A binder for adenine phosphoribosyltransferase from Thermosynechococcus vestitus faces a chemically mixed site, where greasy side chains lie among charged groups and exposed backbone. Covering the nonpolar patches can release ordered water, but any polar group buried along the way needs a new partner. Here an 83-residue minibinder meets that problem through a series of side-chain swaps. Every structure and every effect on binding is computed, and none is measured.

The target sequence: MDLKSLIRDVPDFPKPGILFRDLTTLLQNQAGLRYVIDQLVEKHANAGIDYVAGIESRGFIFGAPLAYRLGAGFIPLRKPGKLCAPVYAVEYELEYGRDRLEMHQDAIEPGRRVLIVDDLIATGGTAAAAAGLIQKAQAELYGFAFIVELTDLAGRQKLPDVPITTLVTY

The starting binder: GDDDDEAREREALRTLDRLMNGSISPSALSADEIAELYDDAEKFAARFEEEEEEEGDEGSEAAKRHRFFEKALEYLRHGIVVV

This is the structural model for those sequences.
């Protein structure tokens, strides 16, 4: 299946020169959504994944179905102030600012194997912060899965040396 | 003025950095806001390119901001992923 054909490119919106890549057309396509989840399952079925950690909120869209298919639990990683119990937190530096990502302290037992999932990796800051949360929980980061990678932004360079799956590269 | 441009530059740096890192979704911005960020990125990329050439120092703040806005233009031109 050609996933790029299911992703709607919207050129010159809202003005000439800007390009949107719309995943909603992939999501609404029954065969496309199934194919995406089936591909991620195929790559991770024998990896012993105990939990899928999805990065808010677009990682929830793909992470929860994947966790279900893998027989794993699903863990949301969220922006500050969204979780309602004690959290681990990782602050991470941007070039021109700082941000923070949080996970419940009781989300993962130590030693469990975790796959981090998001829809996109661009510069990689949020994904690197997610890895830091897994480390704070004393869990094993198996790897990452993304639907889309923007290779020119080199986000992989921020991530630990673990398996990284991407389904579409631009 | 210069003060207005400095405020716009700071906001553009902050917002583009967060977009590219995944801290905010493009859907949190209006079409007008995205268009304005694009115009700002083009303007400031050109300005800091000129400042970098005048200074001749690839480690300068002008050089860093030039490279940042060029990266942001790459994102806006090829990579605004939405759900």
């Amino acid at each position: 299946m050609d996933l790029k054909s299911l992703i709607r490119d919207v050129p010159d919106f809202p003005k000439p020169g800007i390009l949107f890549r719309d995943l909603t057309t992939l999501l609404q396509n029954q065969a496309g959504l199934r194919y995406v989840i089936d591909q991620l399952v195929e790559k991770h079925a024998n990896a012993g994944i105990d939990y899928v950690a999805g990065i808010e909120s677009r990682g929830f869209i793909f992470g929860a179905p994947l966790a279900y298919r893998l027989g794993a639990g699903f863990i949301p990683l969220r922006k500050p102030g969204k979780l309602c119990a004690p959290v681990y937190a990782v602050e991470y530096e941007l070039e021109y600012g700082r941000d923070r990502l949080e996970m419940h302290q009781d989300a993962i037992e130590p030693g469990r194997r975790v796959l981090i999932v998001d829809d996109l990796i661009a510069t990689g800051g949020t994904a690197a912060a997610a890895a830091g949360l897994i480390q704070k929980a004393q869990a094993e980061l198996y790897g990452f899965a993304f639907i889309v990678e923007l290779t020119d932004l080199a986000g992989r360079q921020k991530l630990p040396d673990v398996p990284i799956t991407t389904l579409v590269t631009y | 003025g210069d003060d207005d441009d400095e405020a716009r530059e700071r906001e553009a740096l902050r917002t583009l950095d967060r977009l590219m890192n995944g801290s905010i979704s493009p859907s949190a911005l209006s079409a007008d806001e995205i268009a304005e960020l694009y115009d700002d990125a083009e303007k400031f990329a050109a300005r800091f390119e000129e400042e970098e050439e005048e200074e001749g120092d690839e480690g300068s703040e002008a050089a860093k901001r030039h490279r940042f806005f060029e990266k942001a233009l790459e994102y806006l031109r090829h990579g605004i992923v939405v759900v």

The binder has three helices and a short terminal strand. Each step alters the parent, meaning the best design so far, and is compared with it. Target residues are identified as such, and all others belong to the binder.

The first step swaps Ala31 to Val and Val82 to Tyr, and the result scores below the parent. Val31, in the second helix, adds target Phe13 to the existing contact with target Pro14. On the strand, Tyr82 keeps its backbone hydrogen bonds to target Arg21 and Leu23 and also reaches target Thr24. These added contacts do not explain the decline.

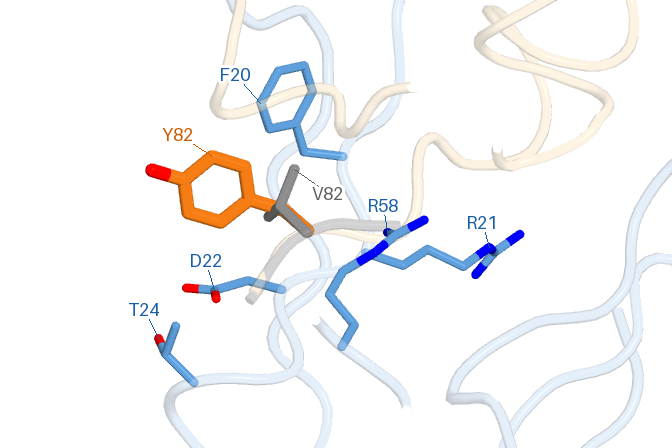
Val82 to Tyr beside target Phe20, Arg21, Asp22, Thr24 and Arg58, with the old side chain gray, the new one orange and target residues blue. Throughout, dashed lines are the polar contacts of just the one model drawn; a bond that most other predictions lack is treated as absent in the text.

Tyr38 to Gln with Leu76 to His is disfavored by the calculation. Tyr38, in the second helix, lies along target Lys15, Gly17 and Ile18, and the smaller glutamine loses the glycine. His76, in the third helix, gains target Ile18. Both swaps put polar groups beside that isoleucine, which may suit it poorly.

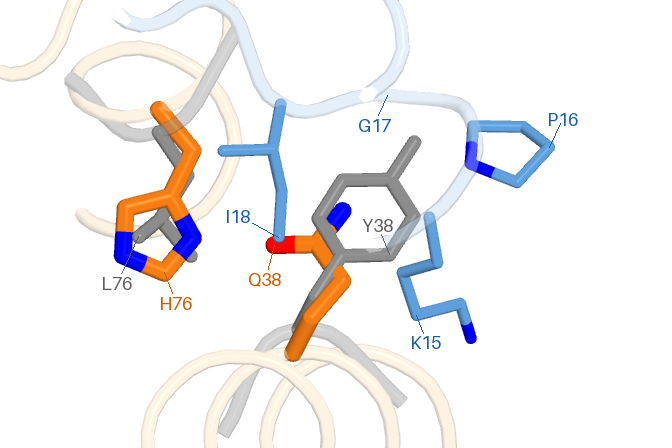
Tyr38 to Gln and Leu76 to His, with target Lys15, Pro16, Gly17 and Ile18.

With Glu74 to Pro and Tyr75 to His, predicted affinity is lower. Proline removes a negative charge near target Asp152, but it also lacks the amide hydrogen that would support the third helix. His75 keeps target Leu153 and loses target Leu150. Either cost could outweigh the relief from repulsion.

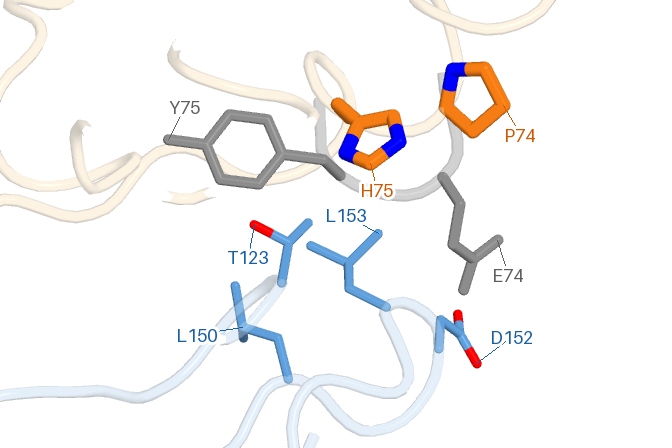
Tyr75 to His and Glu74 to Pro, with target Thr123, Leu150, Asp152 and Leu153.

Swapping Tyr75 to Phe and Gly79 to Arg gives a design that scores far below the parent. Phe75 retains target Leu150 and Leu153 and adds target Ala122. Arg79, in the loop before the strand, makes backbone hydrogen bonds to target Leu19 and Arg21, while Leu76 loses its own to that leucine. The rearrangement hints that this turn needs glycine's flexibility, though the missing tyrosine hydroxyl may also matter.

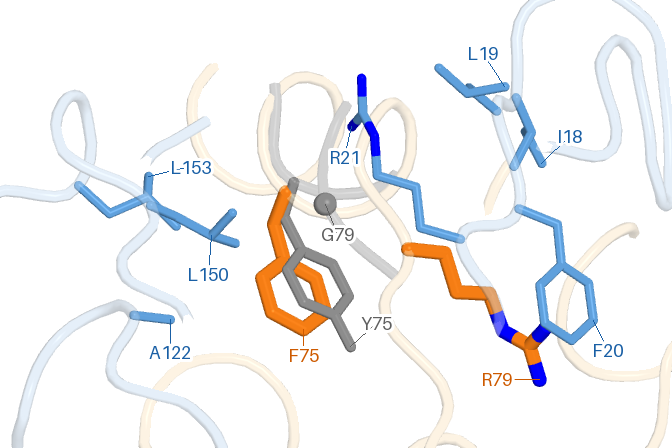
Tyr75 to Phe and Gly79 to Arg, with target Ile18 through Arg21, Ala122, Leu150 and Leu153.

The calculation favors the next pair, Asp17 to Glu and His78 to Lys. In the first helix, Glu17 keeps a hydrogen bond to the backbone of target Glu95 and loses one to that of target Tyr96. It also escapes the aspartate's close approach to the charge of target Glu95, although Glu61 now sits near that charge. At the end of the third helix, Lys78 preserves a backbone hydrogen bond to target Arg21 and adds a salt bridge with target Asp152. Better charge matching is a plausible explanation, and both swaps pass into the new parent.

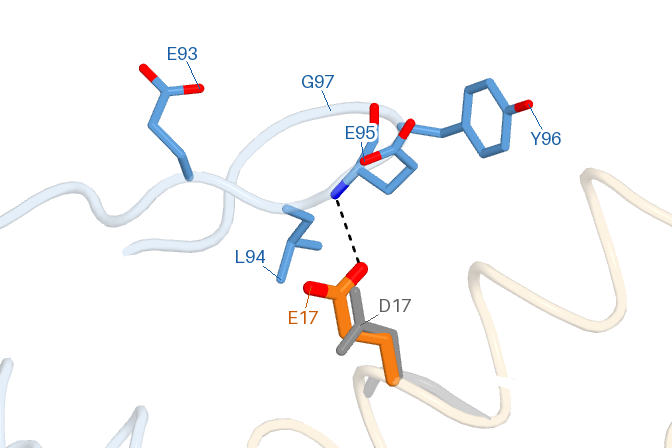
Asp17 to Glu, with the target stretch from Glu93 to Gly97.

Ala31 to Phe together with Leu76 to Phe scores above that parent. Alanine reached only target Pro14, whereas Phe31 also meets target Phe13 and Phe20. Phe76 keeps the backbone hydrogen bond to target Leu19 and settles against target Ile18. Valine at 31 and histidine at 76 also added contacts, so the benefit may depend on large, fully nonpolar rings. The two swaps cannot be credited separately, and both are carried forward.

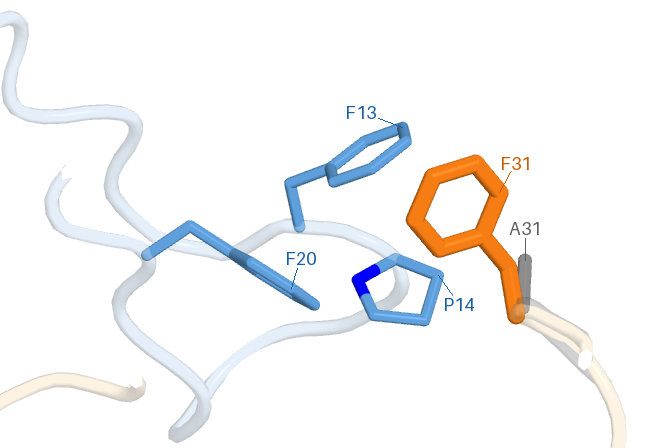
Ala31 to Phe, with target Phe13, Pro14 and Phe20.

Predicted affinity is lower after Glu17 to Asp and Lys64 to Arg. Asp17 recovers its hydrogen bond to the backbone of target Tyr96, and Arg64, in the third helix, forms a salt bridge with target Glu95 where lysine had no lasting partner. However, Arg10 loses target Tyr96 and Leu13 loses target Glu95. The shorter acid may seat the first helix less well.

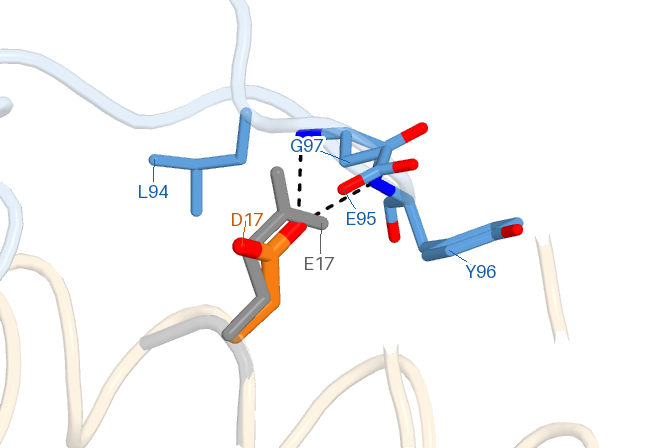
Glu17 to Asp, with target Leu94, Glu95, Tyr96 and Gly97.

Arg18 to Met with Phe31 to Gln is strongly disfavored by the calculation. Arg18, in the first helix, rests against target Leu94 and forms a salt bridge with target Asp99. Uncharged methionine loses the bridge and only grazes the target. Gln31 still touches target Phe13 and Pro14 but gives up target Phe20. A lost charge pair and a thinner hydrophobic cluster probably both contribute.

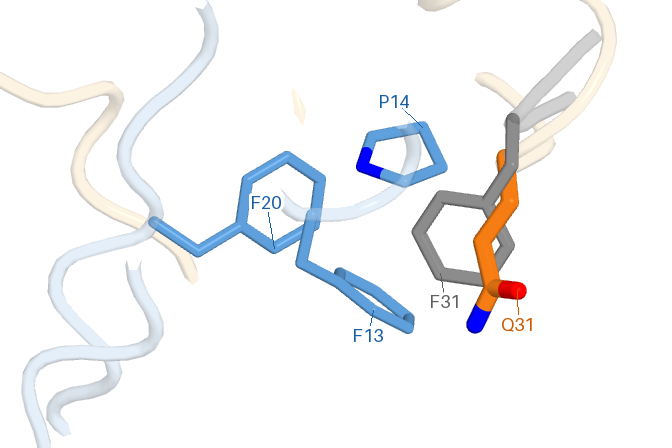
Phe31 to Gln, with target Phe13, Pro14 and Phe20.

A step combining Ala28 to Glu and Lys64 to Arg scores about level with the parent, which stays in place. Neither old residue had a stable target contact. Now Glu28, in a loop, pairs with target Lys79, and Arg64 with target Glu95. Salt bridges exposed to water often barely repay the cost of desolvating their charges, which may be the case here.

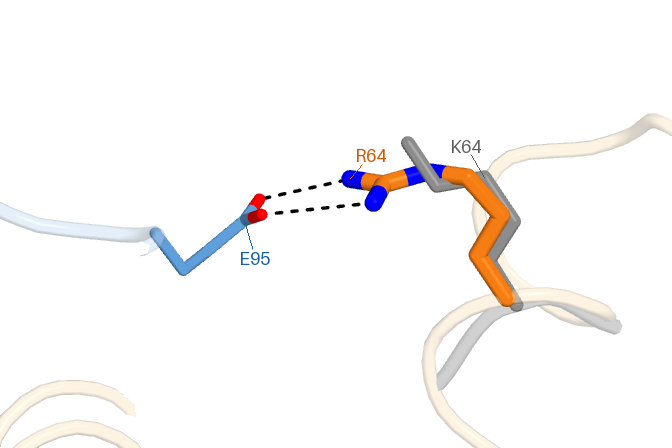
Lys64 to Arg, with target Glu95.

When Ser23 to Ala accompanies Lys64 to Arg, the design scores below the parent. Ser23, in the loop after the first helix, hydrogen bonds to target Tyr92 and Asp99. Alanine has no hydroxyl and loses both bonds, though its backbone finds target Thr126. Arg64 only brushes target Glu95 and Tyr96 this time. Since Arg64 appeared without net harm in the previous step, the serine's loss is the likelier cause.

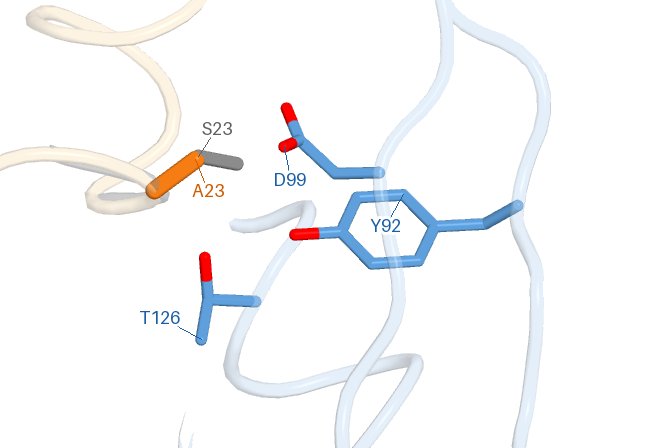
Ser23 to Ala, with target Tyr92, Asp99 and Thr126.

The calculation disfavors Tyr38 to Phe paired with Val83 to Leu. Phe38 keeps the tyrosine's partners. At the binder's tip, Leu83 adds target Thr24 and Leu27 to the valine's contacts with target Leu23, Arg58 and Ile61. Elsewhere, Ser23 loses its bond to target Tyr92, but the local contacts offer no clear explanation.

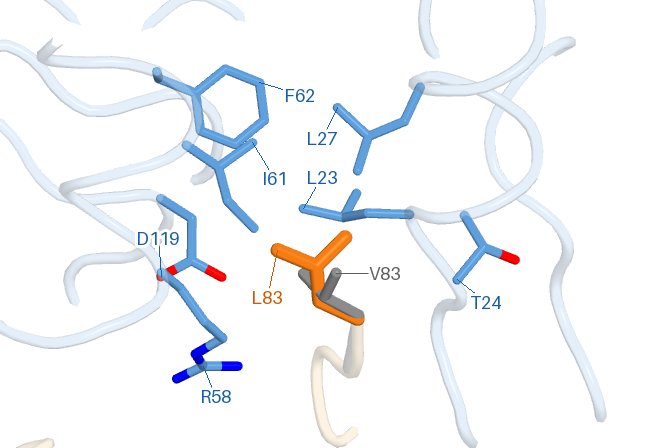
Val83 to Leu, with target Leu23, Thr24, Leu27, Arg58, Ile61, Phe62 and Asp119.

Arg18 to Lys and Lys78 to Arg leave predicted affinity much lower. Both swaps conserve charge, yet Lys18 fails to make the salt bridge with target Asp99. Arg78 keeps the bridge with target Asp152 but loses contact with target Leu150. Position 18 seems to need arginine's reach and forked guanidinium group, beyond positive charge alone.

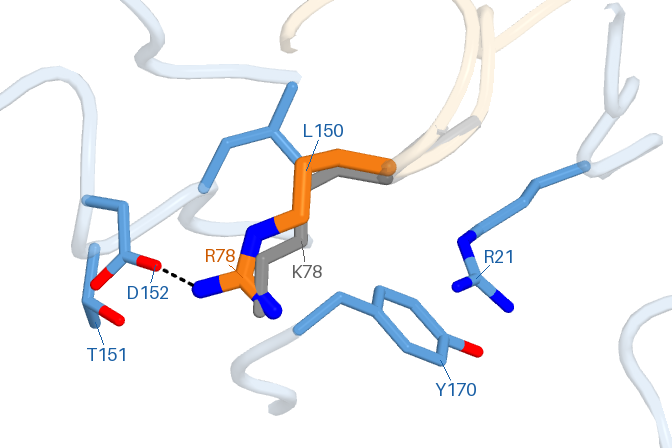
Lys78 to Arg, with target Arg21, Leu150, Thr151, Asp152 and Tyr170.

The design carrying Ile34 to Leu and Tyr75 to Phe scores far below the parent. In the second helix, Leu34 holds target Phe20 but lets go of target Ile18, perhaps because its branch sits farther from the backbone. Phe75 again adds target Ala122. Both designs with Phe75 fall sharply, which casts suspicion on removing the hydroxyl, although no target hydrogen bond accounts for this and the swap never occurs alone.

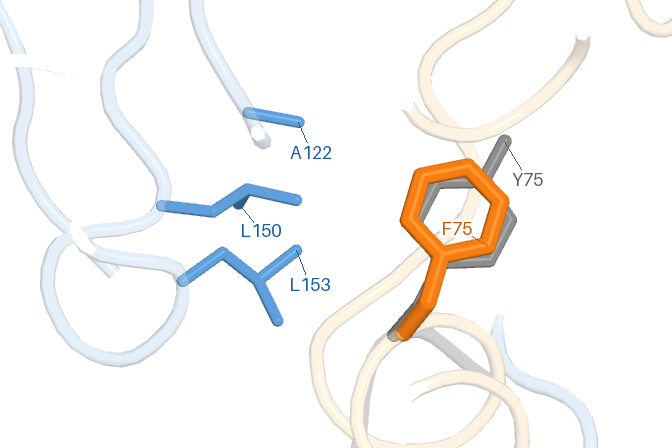
Tyr75 to Phe, with target Ala122, Leu150 and Leu153.

Arg18 to Tyr plus Pro26 to Asn is disfavored by the calculation. Tyr18 lies against target Leu94, Gly97 and Arg98 and hydrogen bonds to that arginine's backbone. Like methionine and lysine, however, it forfeits the bridge to target Asp99, a plausible common cost. Loop residue 26 only skims target Arg58 in either form.

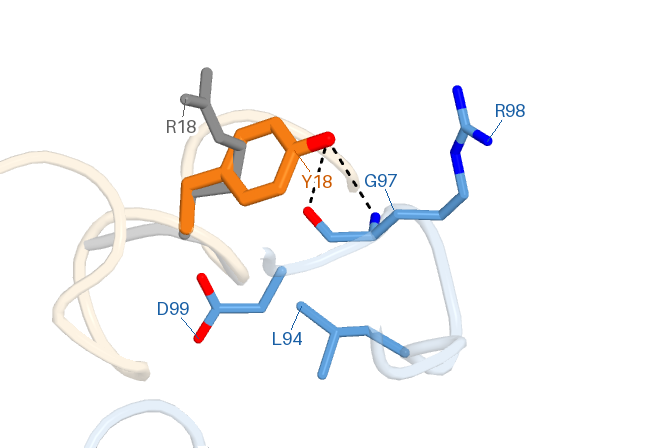
Arg18 to Tyr, with target Leu94, Gly97, Arg98 and Asp99.

Predicted affinity is far lower with Leu13 to Phe and Pro26 to Met. In the first helix, Phe13 meets target Glu95 and Tyr96 just as leucine did, while Met26 has no consistent partner. These small changes do not explain so large a drop. The ring may crowd its neighbors, or the loop may depend on proline's rigidity.

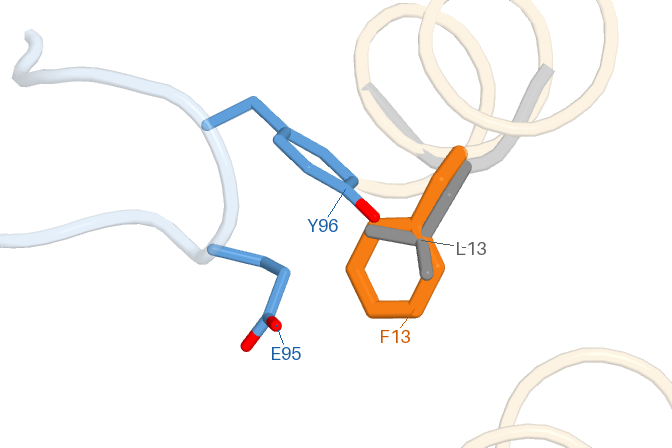
Leu13 to Phe, with target Glu95 and Tyr96.

Asn21 to Lys with Ala35 to Thr scores far below the parent. Asn21, at the end of the first helix, hydrogen bonds through its backbone to target Thr123 and Thr126. Lys21 gains target Leu94 but retains only part of that network. In the second helix, Thr35 weakens the contact that alanine made with target Lys15. Both positions may have little room for a larger side chain.

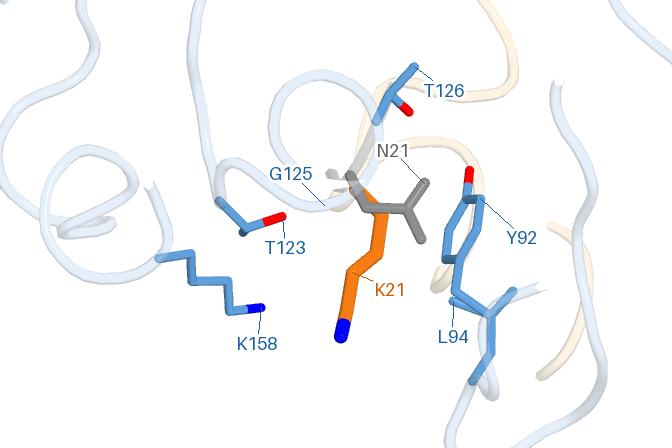
Asn21 to Lys, with target Tyr92, Leu94, Thr123, Gly125, Thr126 and Lys158.

The best design overall carries Asp17 to Glu, Ala31 to Phe, Leu76 to Phe and His78 to Lys. It scores far above the starting binder, and its interface is predicted with confidence.

Its sequence: GDDDDEAREREALRTLERLMNGSISPSALSFDEIAELYDDAEKFAARFEEEEEEEGDEGSEAAKRHRFFEKALEYFRKGIVVV

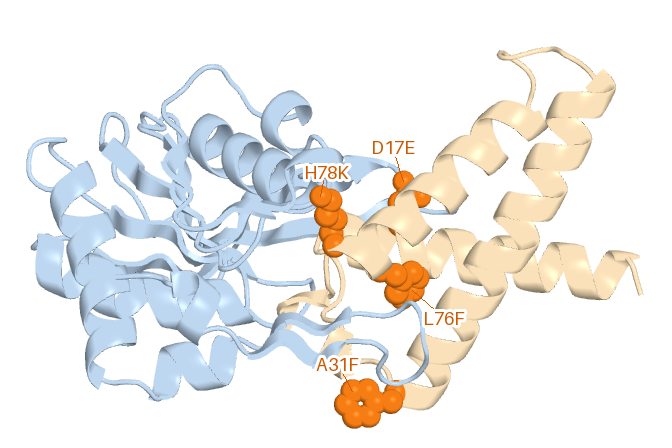
The whole final complex, with the target pale blue, the binder pale orange and side chains that differ from the start as orange spheres.

For this target, the predictions favor nonpolar coverage of target Phe13, Pro14, Ile18 and Phe20, supplied by phenylalanines at binder positions 31 and 76 and isoleucine at 34. They favor tyrosines at 38 and 75, the latter against target Leu150 and Leu153. Residues 80 to 83 pair their backbone with the target's strand, best preceded by Gly79 and ending in compact valines. Among polar groups, the calculation prefers Arg18 and Ser23 facing target Asp99, Lys78 facing target Asp152, Glu17 beside the backbone of target Glu95, and Asn21 near target Thr123 and Thr126.

Because the swaps come in pairs, each preference remains an inference. The predictions argue against polar side chains in the hydrophobic cluster, against replacing Arg18 or Pro26, and against enlarging residues 13, 21, 35, 82 or 83. They also caution against trusting an extra contact or a peripheral salt bridge to raise predicted affinity.